A binder for this site has two kinds of chemistry to satisfy at once: greasy side chains that are best shielded from water, and charged neighbours that are costly to bury without a partner. The mostly helical surface belongs to a TetR family transcriptional regulator from Actinomycetes, and the binder was a 126-residue nanobody.

Target: MTIAELEQFRAPRPRRADGARNFDAIVLAARAAFRRDGADVALEAIADAAGVGIATLYRNFPTRESLIQHLYIDEIESIVADAQAVEGLEPWPALLAWMHRFADRIGAKNALATTLDPSGDVYEACTRTIIATALPIVERARAAGELDPGISESDLTRGVYGIATMPVDSETQRHRVLDALMAGMRRG

Starting nanobody: EVQLVESGGGLVQPGGSLRLSCAASGRTGRIYSMAWFRQAPGQEREFVAGILLLVDRTLYADSVRGRFTNSRDNSKNTLYLQMNSLRAEDTAVYYCAATRRIYWFVPEEEDDFDYWGQGTLVTVSS

Predicted complex (target, then binder):
Amino acid sequence: MTIAELEQFRAPRPRRADGARNFDAIVLAARAAFRRDGADVALEAIADAAGVGIATLYRNFPTRESLIQHLYIDEIESIVADAQAVEGLEPWPALLAWMHRFADRIGAKNALATTLDPSGDVYEACTRTIIATALPIVERARAAGELDPGISESDLTRGVYGIATMPVDSETQRHRVLDALMAGMRRG
Amino acid sequence: EVQLVESGGGLVQPGGSLRLSCAASGRTGRIYSMAWFRQAPGQEREFVAGILLLVDRTLYADSVRGRFTNSRDNSKNTLYLQMNSLRAEDTAVYYCAATRRIYWFVPEEEDDFDYWGQGTLVTVSS
């Protein structure tokens, strides 16, 4: 599954420099606002934070859904880029590093995932991309003998996803618990 | 809401072959995994073969790897199990299972699946 499939769901970025600056400012402000304030953040607050009028926001992102989809696709592309970034690491360090970055991007505080229509084409395409990205990293660690042979694919998937999405007192807690889980799944 | 109907079971001699079919009907959209399980007399139900539909990844139990082939016809919502080189220990009721839950790897546990067929009997007897 390729990032090219996801481009059809993006709002087009203006070619002119001033339009592109406004577009980028909206995306930056929106990402911060959704992470901080969750799914209910007002679009007017995003426009204010971006230094643009609400009309300018709507010209770039005609619906709230189009903005959310654009931001979520950015997170998925980052997950794919993270997989490339760990290719030079040994199998277990690569798996561990990628899992921590995955938890940061898809964790429970990422309101974008919870606002997408789970029956929609965007959600399915993003999910396919995540799975296709994760599989080679896990298989590399398994082929190197780094995973405990008693740990099934189901065990690993359920454990990591559970930690990524669980409520936490802090993100430091999430990563500490992820470290503990992964240490337990490593061949001793 | 999803109905699974297995067919193709029967009596076969050791070394023989059978092809099982599982036809899915009803609200079959967003089925993300399907699998075959089997239950021999006096035994727990066990995973045989499964498929993760989003990325077309298959997994086989060690006892059947190399002898059984799992395949699917997406246009017909049908899962197939080609069983070759059958042995007496393959005698069991074979069940088709499906789920709408998204898993990153082929699910292998009974509790991973939401929908089950009624089963089809395969008997391997000399």

Residues are numbered sequentially along each chain, without an antibody numbering scheme. All structures and outcomes here are model predictions, and experiments might show something different. In each round, a script made two replacements in the working design, the best so far, so neither could be judged in isolation.

## Round 1: I102Y and D112N

In the binder's CDR3 loop, Ile102 lay against target Tyr123 and Thr127, while Asp112 formed a salt bridge with target Arg158. The predicted effect of I102Y with D112N was a large impairment. The variant could not be placed reliably, perhaps because tyrosine was too bulky or asparagine lacked the charge.

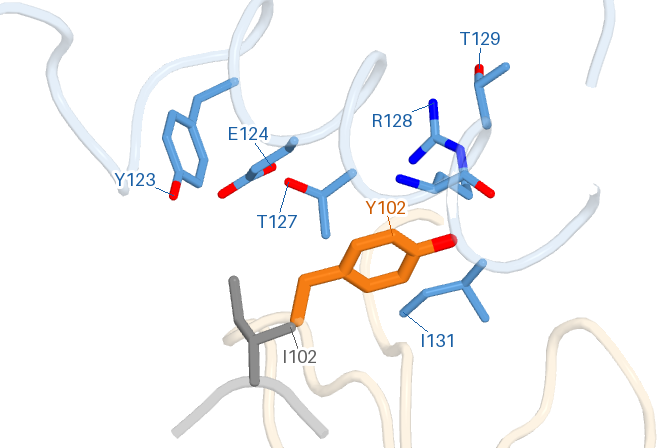
I102Y near target Tyr123, Thr127 and Ile131, with the old side chain gray, the new one orange and target residues blue. Here and below, any dashes link polar atoms that lie close in one sampled model; only those that persist from model to model count as bonds in the text.

## Round 2: R101F and W104F

Also in CDR3, Arg101 had no lasting contact, while Trp104 touched target Phe102, Ile130, Ile131 and Thr157. Bearing R101F and W104F, the binder was predicted to bind much more strongly, and it became the working design.

The new Phe101 met target Thr157 and Arg158, and Phe104 sat among target Phe102, Ile130 and Ala134. Binder Leu54 gained a backbone hydrogen bond to target Arg128. Better nonpolar fit plausibly outweighed the loss of salt bridges to target Glu153 and Arg158.

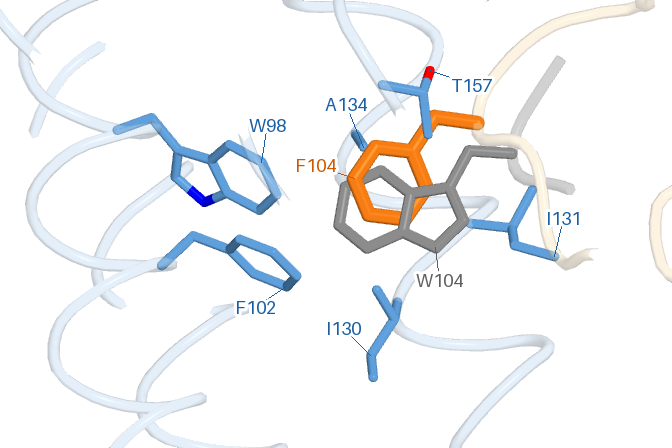
W104F among target Phe102, Ile130, Ile131 and Ala134.

## Round 3: F104Y and F105N

Binder Phe104 occupied that hydrophobic patch, and neighbouring Phe105 touched target Val138 and Glu153. The F104Y/F105N variant was expected to bind far less tightly than the working design. No dependable complex emerged. Both replacements brought polar groups to largely greasy surroundings, a possible cause.

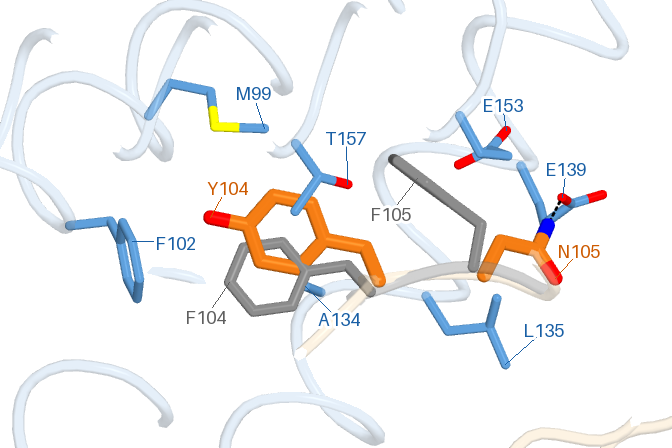
F104Y and F105N near target Phe102, Ala134, Leu135 and Glu153.

## Round 4: F101V and Y103K

Binder Phe101 and Tyr103 both leaned on target Thr157 and Arg158, with Tyr103 also touching Ser154 and hydrogen bonding to Arg158. Set against the working design, F101V with Y103K was far inferior in predicted binding.

The binder shifted, Val101 found no regular partner, and Lys103 put a positive charge near target Arg158. Repulsion and lost ring contacts probably mattered more than the salt bridges gained elsewhere.

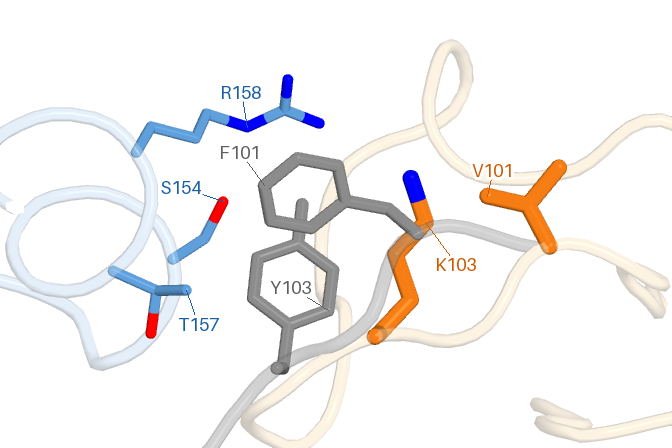
F101V and Y103K beside target Ser154, Thr157 and Arg158.

## Round 5: V55L and F101L

Val55 in CDR2 rested against target Ile131 and Ala132, and binder Phe101 against target Thr157 and Arg158. After V55L and F101L, the modelled binding was much looser, with no trustworthy placement. Both positions stayed hydrophobic, which suggests that shape mattered too.

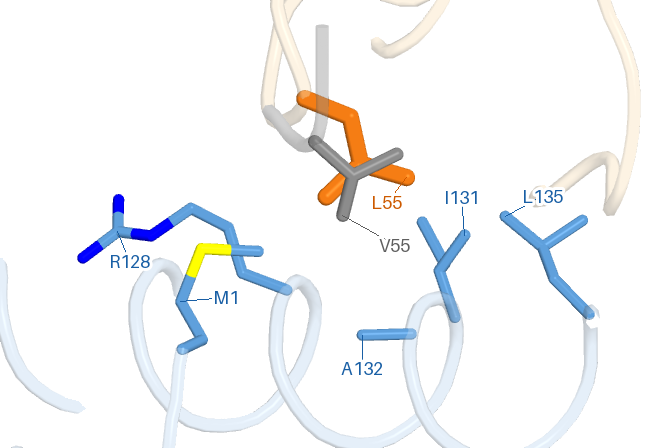
V55L near target Ile131, Ala132 and Leu135.

## Round 6: L54Y and F104V

Leu54 in CDR2 touched target Glu124, Thr127, Arg128 and Ile131, while binder Phe104 sat in the hydrophobic patch. For L54Y with F104V, the prediction was a severe impairment, and the binder's position was left uncertain. Tyrosine may have crowded the target helix, or valine may have left the patch underfilled.

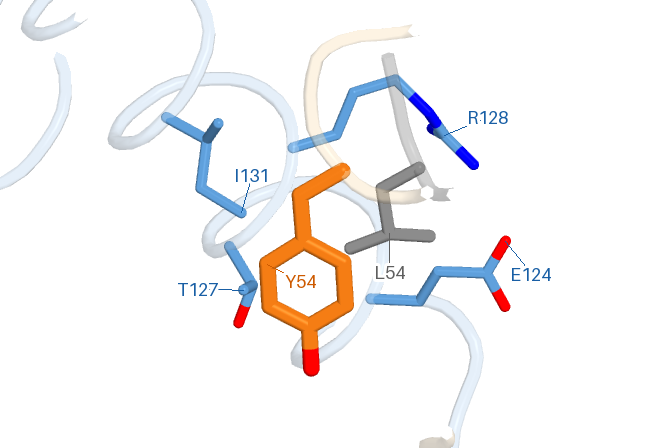
L54Y laid onto the earlier pose, beside target Glu124, Thr127, Arg128 and Ile131.

## Round 7: R30M and F105G

Arg30 in CDR1 made a salt bridge with target Glu124 and a hydrogen bond to the backbone of Pro118. Binder Phe105 touched target Val138 and Glu153. With R30M and F105G, the binder was computed to bind more strongly, and both were carried forward.

Met30 settled against target Pro118, Gly105 only grazed target Leu135 and Glu153, and binder Tyr103 reached Glu153. Methionine may suit proline's nonpolar ring, but the contacts do not readily explain a gain after so much was removed.

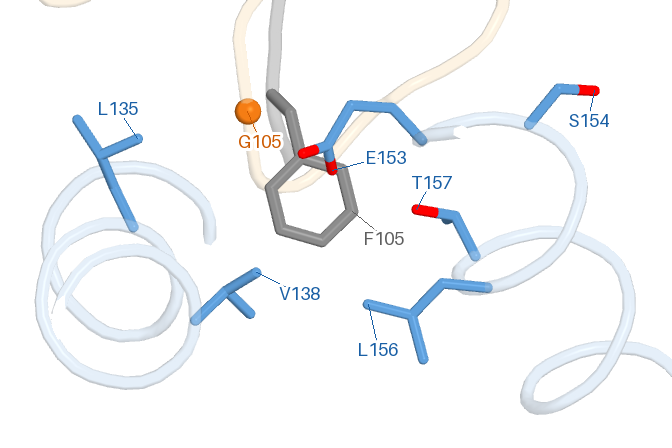
F105G near target Leu135, Val138 and Glu153.

## Round 8: Y32F and D112T

Tyr32 in CDR1 touched target Thr127, and binder Asp112 now hydrogen bonded to target Ser154. The Y32F/D112T variant was expected to bind less tightly than the working design. Phe32 kept its contact, while Thr112 touched the serine without a hydrogen bond. That missing bond is a plausible explanation.

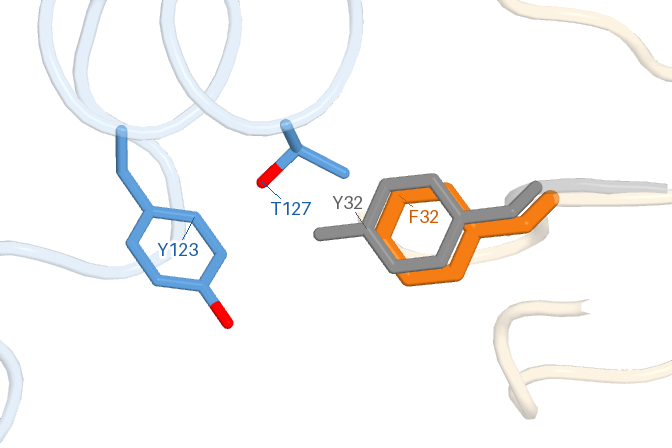
Y32F beside target Tyr123 and Thr127.

## Round 9: L52G and L54P

In CDR2, Leu52 touched target Leu135, and Leu54 made its backbone hydrogen bond to target Arg128. Compared with the working design, L52G with L54P gave far inferior predicted binding and no credible complex. Glycine removes a hydrophobic side chain and proline constrains the backbone, so either could have unsettled the loop.

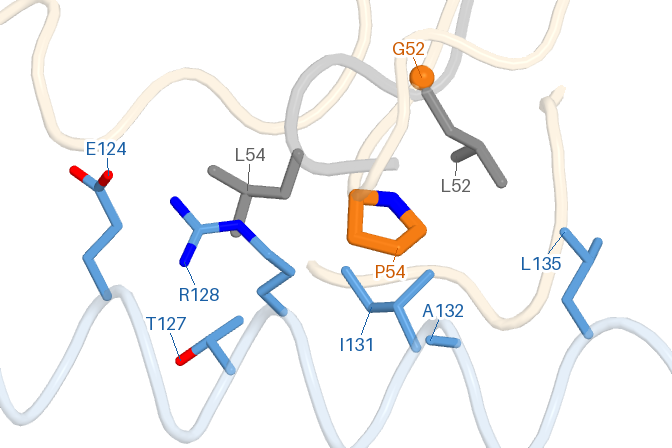
L52G and L54P laid onto the earlier pose, near target Arg128, Ile131 and Leu135.

## Round 10: Y103S and G105D

Binder Tyr103 lay across target Glu153, Ser154 and Thr157 and hydrogen bonded to Arg158, while Gly105 made little contact. After Y103S and G105D, the binder was predicted to hold much more loosely.

Ser103 only brushed the target. Asp105 gained a backbone hydrogen bond to target Glu153 but brought two negative charges together, and binder Phe104 lost target Ile130. Lost surface and repulsion probably both contributed.

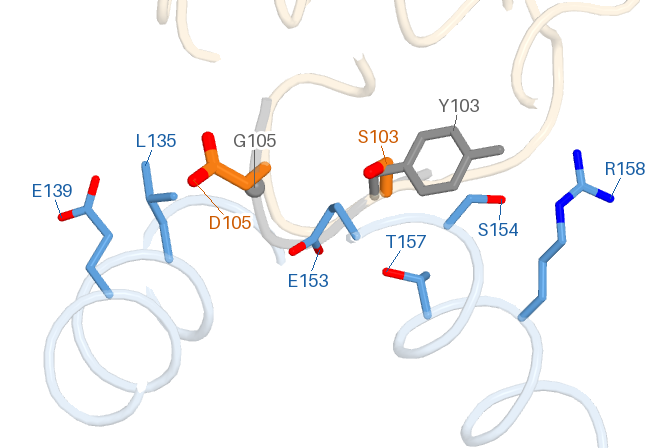
Y103S and G105D near target Glu153, Thr157 and Arg158.

## Round 11: F101L and F104D

Binder Phe101 touched target Thr157 and Arg158, and Phe104 was now surrounded by target Trp98, Phe102, Ile130, Ala134 and Thr157. The computed result of F101L with F104D was a large impairment, without a reliable binding position. Burying aspartate in such a nonpolar pocket would likely be expensive.

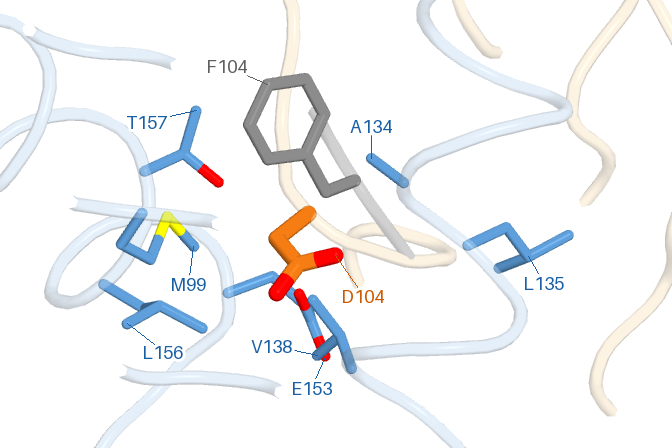
F104D laid onto the earlier pose, near target Met99, Ala134 and Thr157.

## Round 12: F101Y and F104S

The same two binder rings were replaced, one beside target Arg158 and the other in the pocket. Bearing F101Y and F104S, the binder was predicted to bind far less strongly and could not be positioned with certainty. Tyrosine preserved a ring, so the small, polar serine seems the likelier cause.

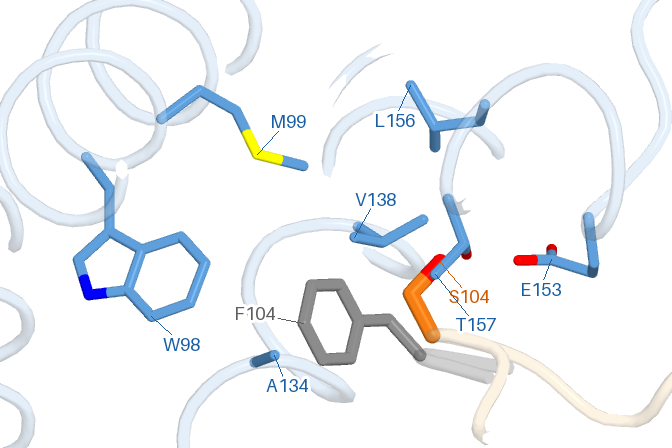
F104S laid onto the earlier pose, near target Trp98, Met99 and Ala134.

## Round 13: F104D and G105R

Binder Phe104 filled the pocket, while Gly105 skimmed target Leu135 and Glu153. The F104D/G105R variant was expected to bind much less tightly than the working design, and no convincing complex formed. Arginine could in principle pair with the glutamate, but aspartate presumably remained a poor match for the pocket.

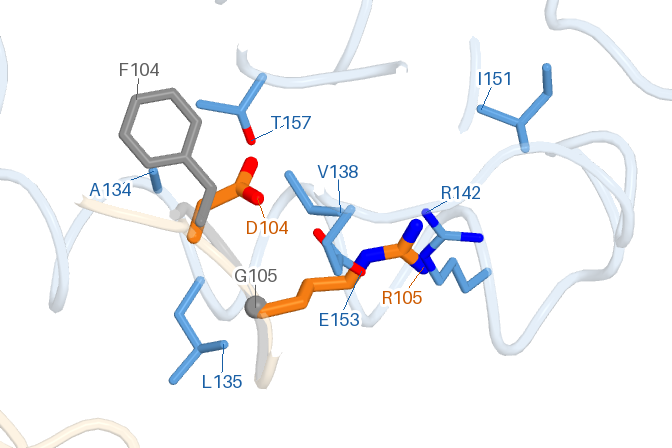
F104D and G105R laid onto the earlier pose, near target Ala134, Val138 and Glu153.

## Round 14: R57Y and G105F

Arg57 in CDR2 touched target Leu135 and formed a salt bridge with Glu139, while binder Gly105 offered no side chain. Measured against the working design in the model, R57Y with G105F had superior predicted binding and took its place.

Tyr57 kept the leucine contact and hydrogen bonded to target Glu139. The restored Phe105 spread over target Leu135, Val138, Glu139, Arg142 and Glu153. The rings probably covered more nonpolar surface while the hydroxyl still gave the glutamate a partner.

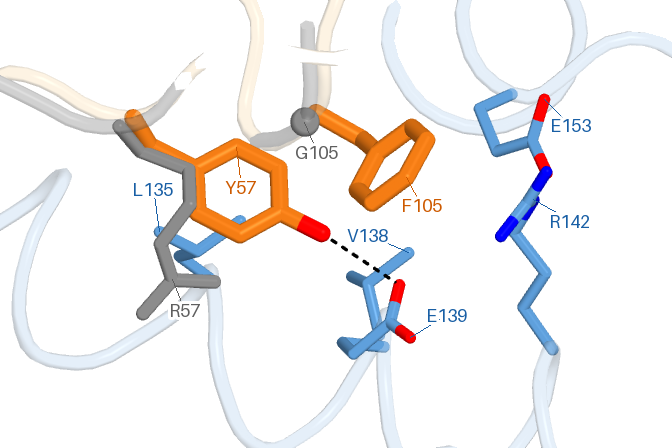
R57Y and G105F beside target Leu135, Val138, Glu139, Arg142 and Glu153.

## Round 15: Y57K and I102L

Binder Tyr57 engaged target Leu135 and Glu139, and binder Ile102 touched target Thr127 and Ile131. After Y57K and I102L, binding was modelled as much looser.

Lys57 made a salt bridge to the glutamate and Leu102 kept its predecessor's partners. However, binder Phe104 lost target Trp98, and Phe105 lost target Leu135 and Glu139. The replacements may have disturbed how those rings were seated.

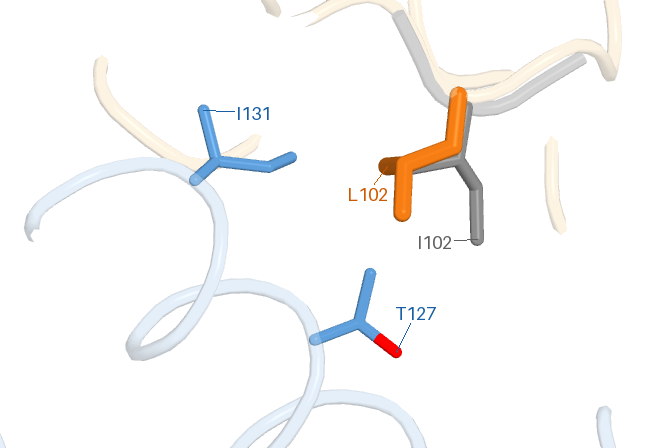
I102L beside target Thr127 and Ile131.

## Round 16: L59P and Y103W

Leu59 in CDR2 just reached target Arg142, while binder Tyr103 covered target Ser154, Thr157 and Arg158. L59P with Y103W brought a large predicted impairment and left the complex poorly defined. Proline may have distorted the backbone, or tryptophan, larger and without the hydroxyl, may have fitted badly.

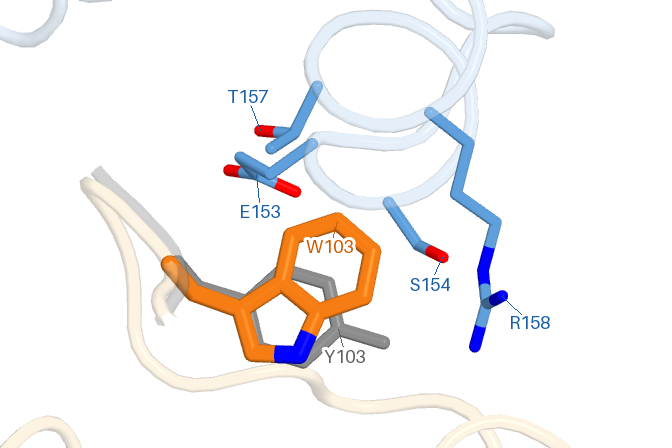
Y103W near target Ser154, Thr157 and Arg158.

## Round 17: M30R and Y103P

Binder Met30 lay against target Pro118, and Tyr103 held its hydrogen bond to target Arg158. With M30R and Y103P, the binder was computed to bind far less strongly.

Arg30 made only glancing contact with target Ser119, as did Pro103 with target Ile131, though binder Phe104 gained target Tyr161. Since earlier working designs had carried Arg30, losing the tyrosine seems the more likely cause.

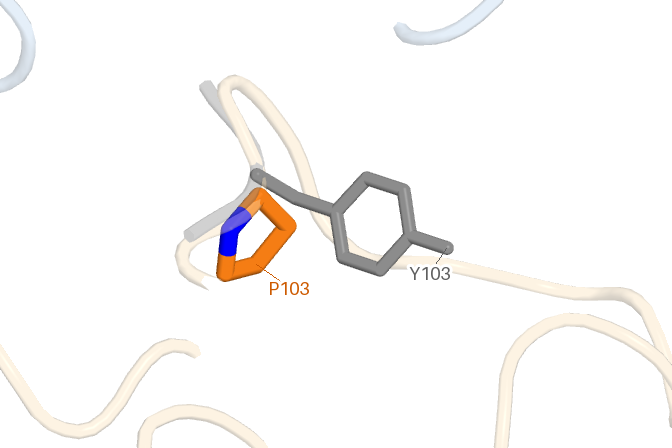
Y103P with the old binder laid onto the new pose, and no target residue close enough to draw.

## Round 18: L54E and F104Y

Binder Leu54 touched target Glu124, Thr127 and Arg128, and Phe104 nestled in the pocket, which now included target Met99. The L54E/F104Y variant was expected to bind far less tightly than the working design, and its placement was unresolved. Glutamate may have been repelled by target Glu124, or the pocket may have resisted a hydroxyl.

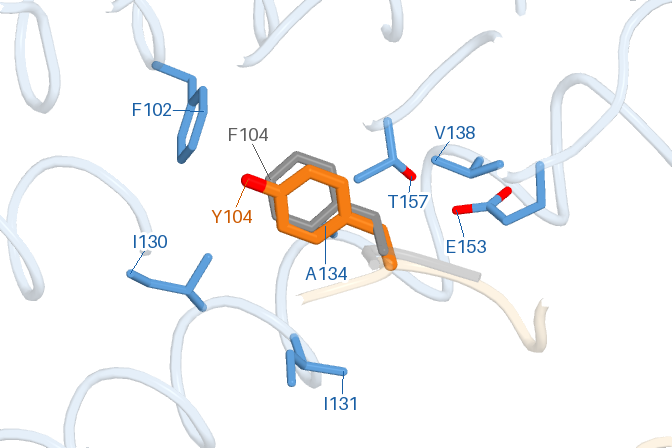
F104Y among target Phe102, Ile130, Ala134 and Thr157.

## What this target wants

The best design came from round 14. It carried R30M, R57Y, R101F and W104F, had a confidently modelled interface, and was predicted to bind far better than the starting nanobody.

Final nanobody: EVQLVESGGGLVQPGGSLRLSCAASGRTGMIYSMAWFRQAPGQEREFVAGILLLVDYTLYADSVRGRFTNSRDNSKNTLYLQMNSLRAEDTAVYYCAATRFIYFFVPEEEDDFDYWGQGTLVTVSS

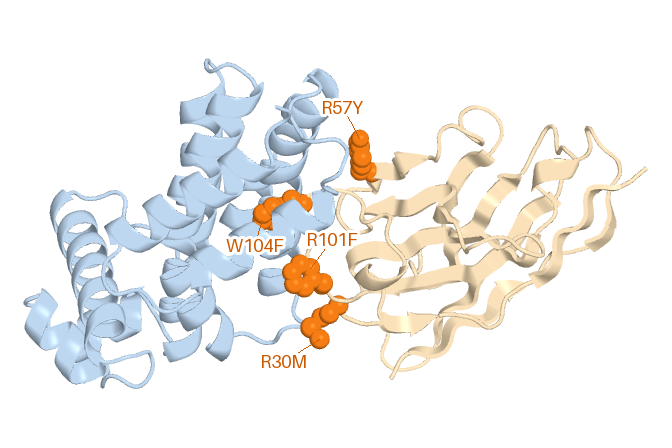
The final complex, with the target pale blue, the binder pale orange and side chains changed from the start as orange spheres.

The predictions favor an aromatic CDR3. Binder position 104 suited phenylalanine, enclosed by target Trp98, Met99, Phe102, Ile130, Ala134 and Thr157. Every variant with tyrosine, valine, serine or aspartate there fared much worse, though always alongside another replacement. Binder Phe101 and Tyr103 covered target Arg158, with the tyrosine adding a hydrogen bond. Phe105 covered target Leu135 and Val138, although glycine was tolerated there.

Around this core, the predictions favor aliphatic side chains at binder positions 52, 54, 55 and 102, along the helix from target Thr127 to Leu135, and methionine at 30 against target Pro118. Hydrogen bonds from binder Tyr57 to target Glu139 and from Asp112 to target Ser154 appear worth keeping.

They argue against polar groups in the pocket, like charges beside target Arg158 or Glu153, and prolines at the positions tried. Each improvement gave up a salt bridge, which suggests that close nonpolar fit with well-placed hydrogen bonds matters more here than charge pairing.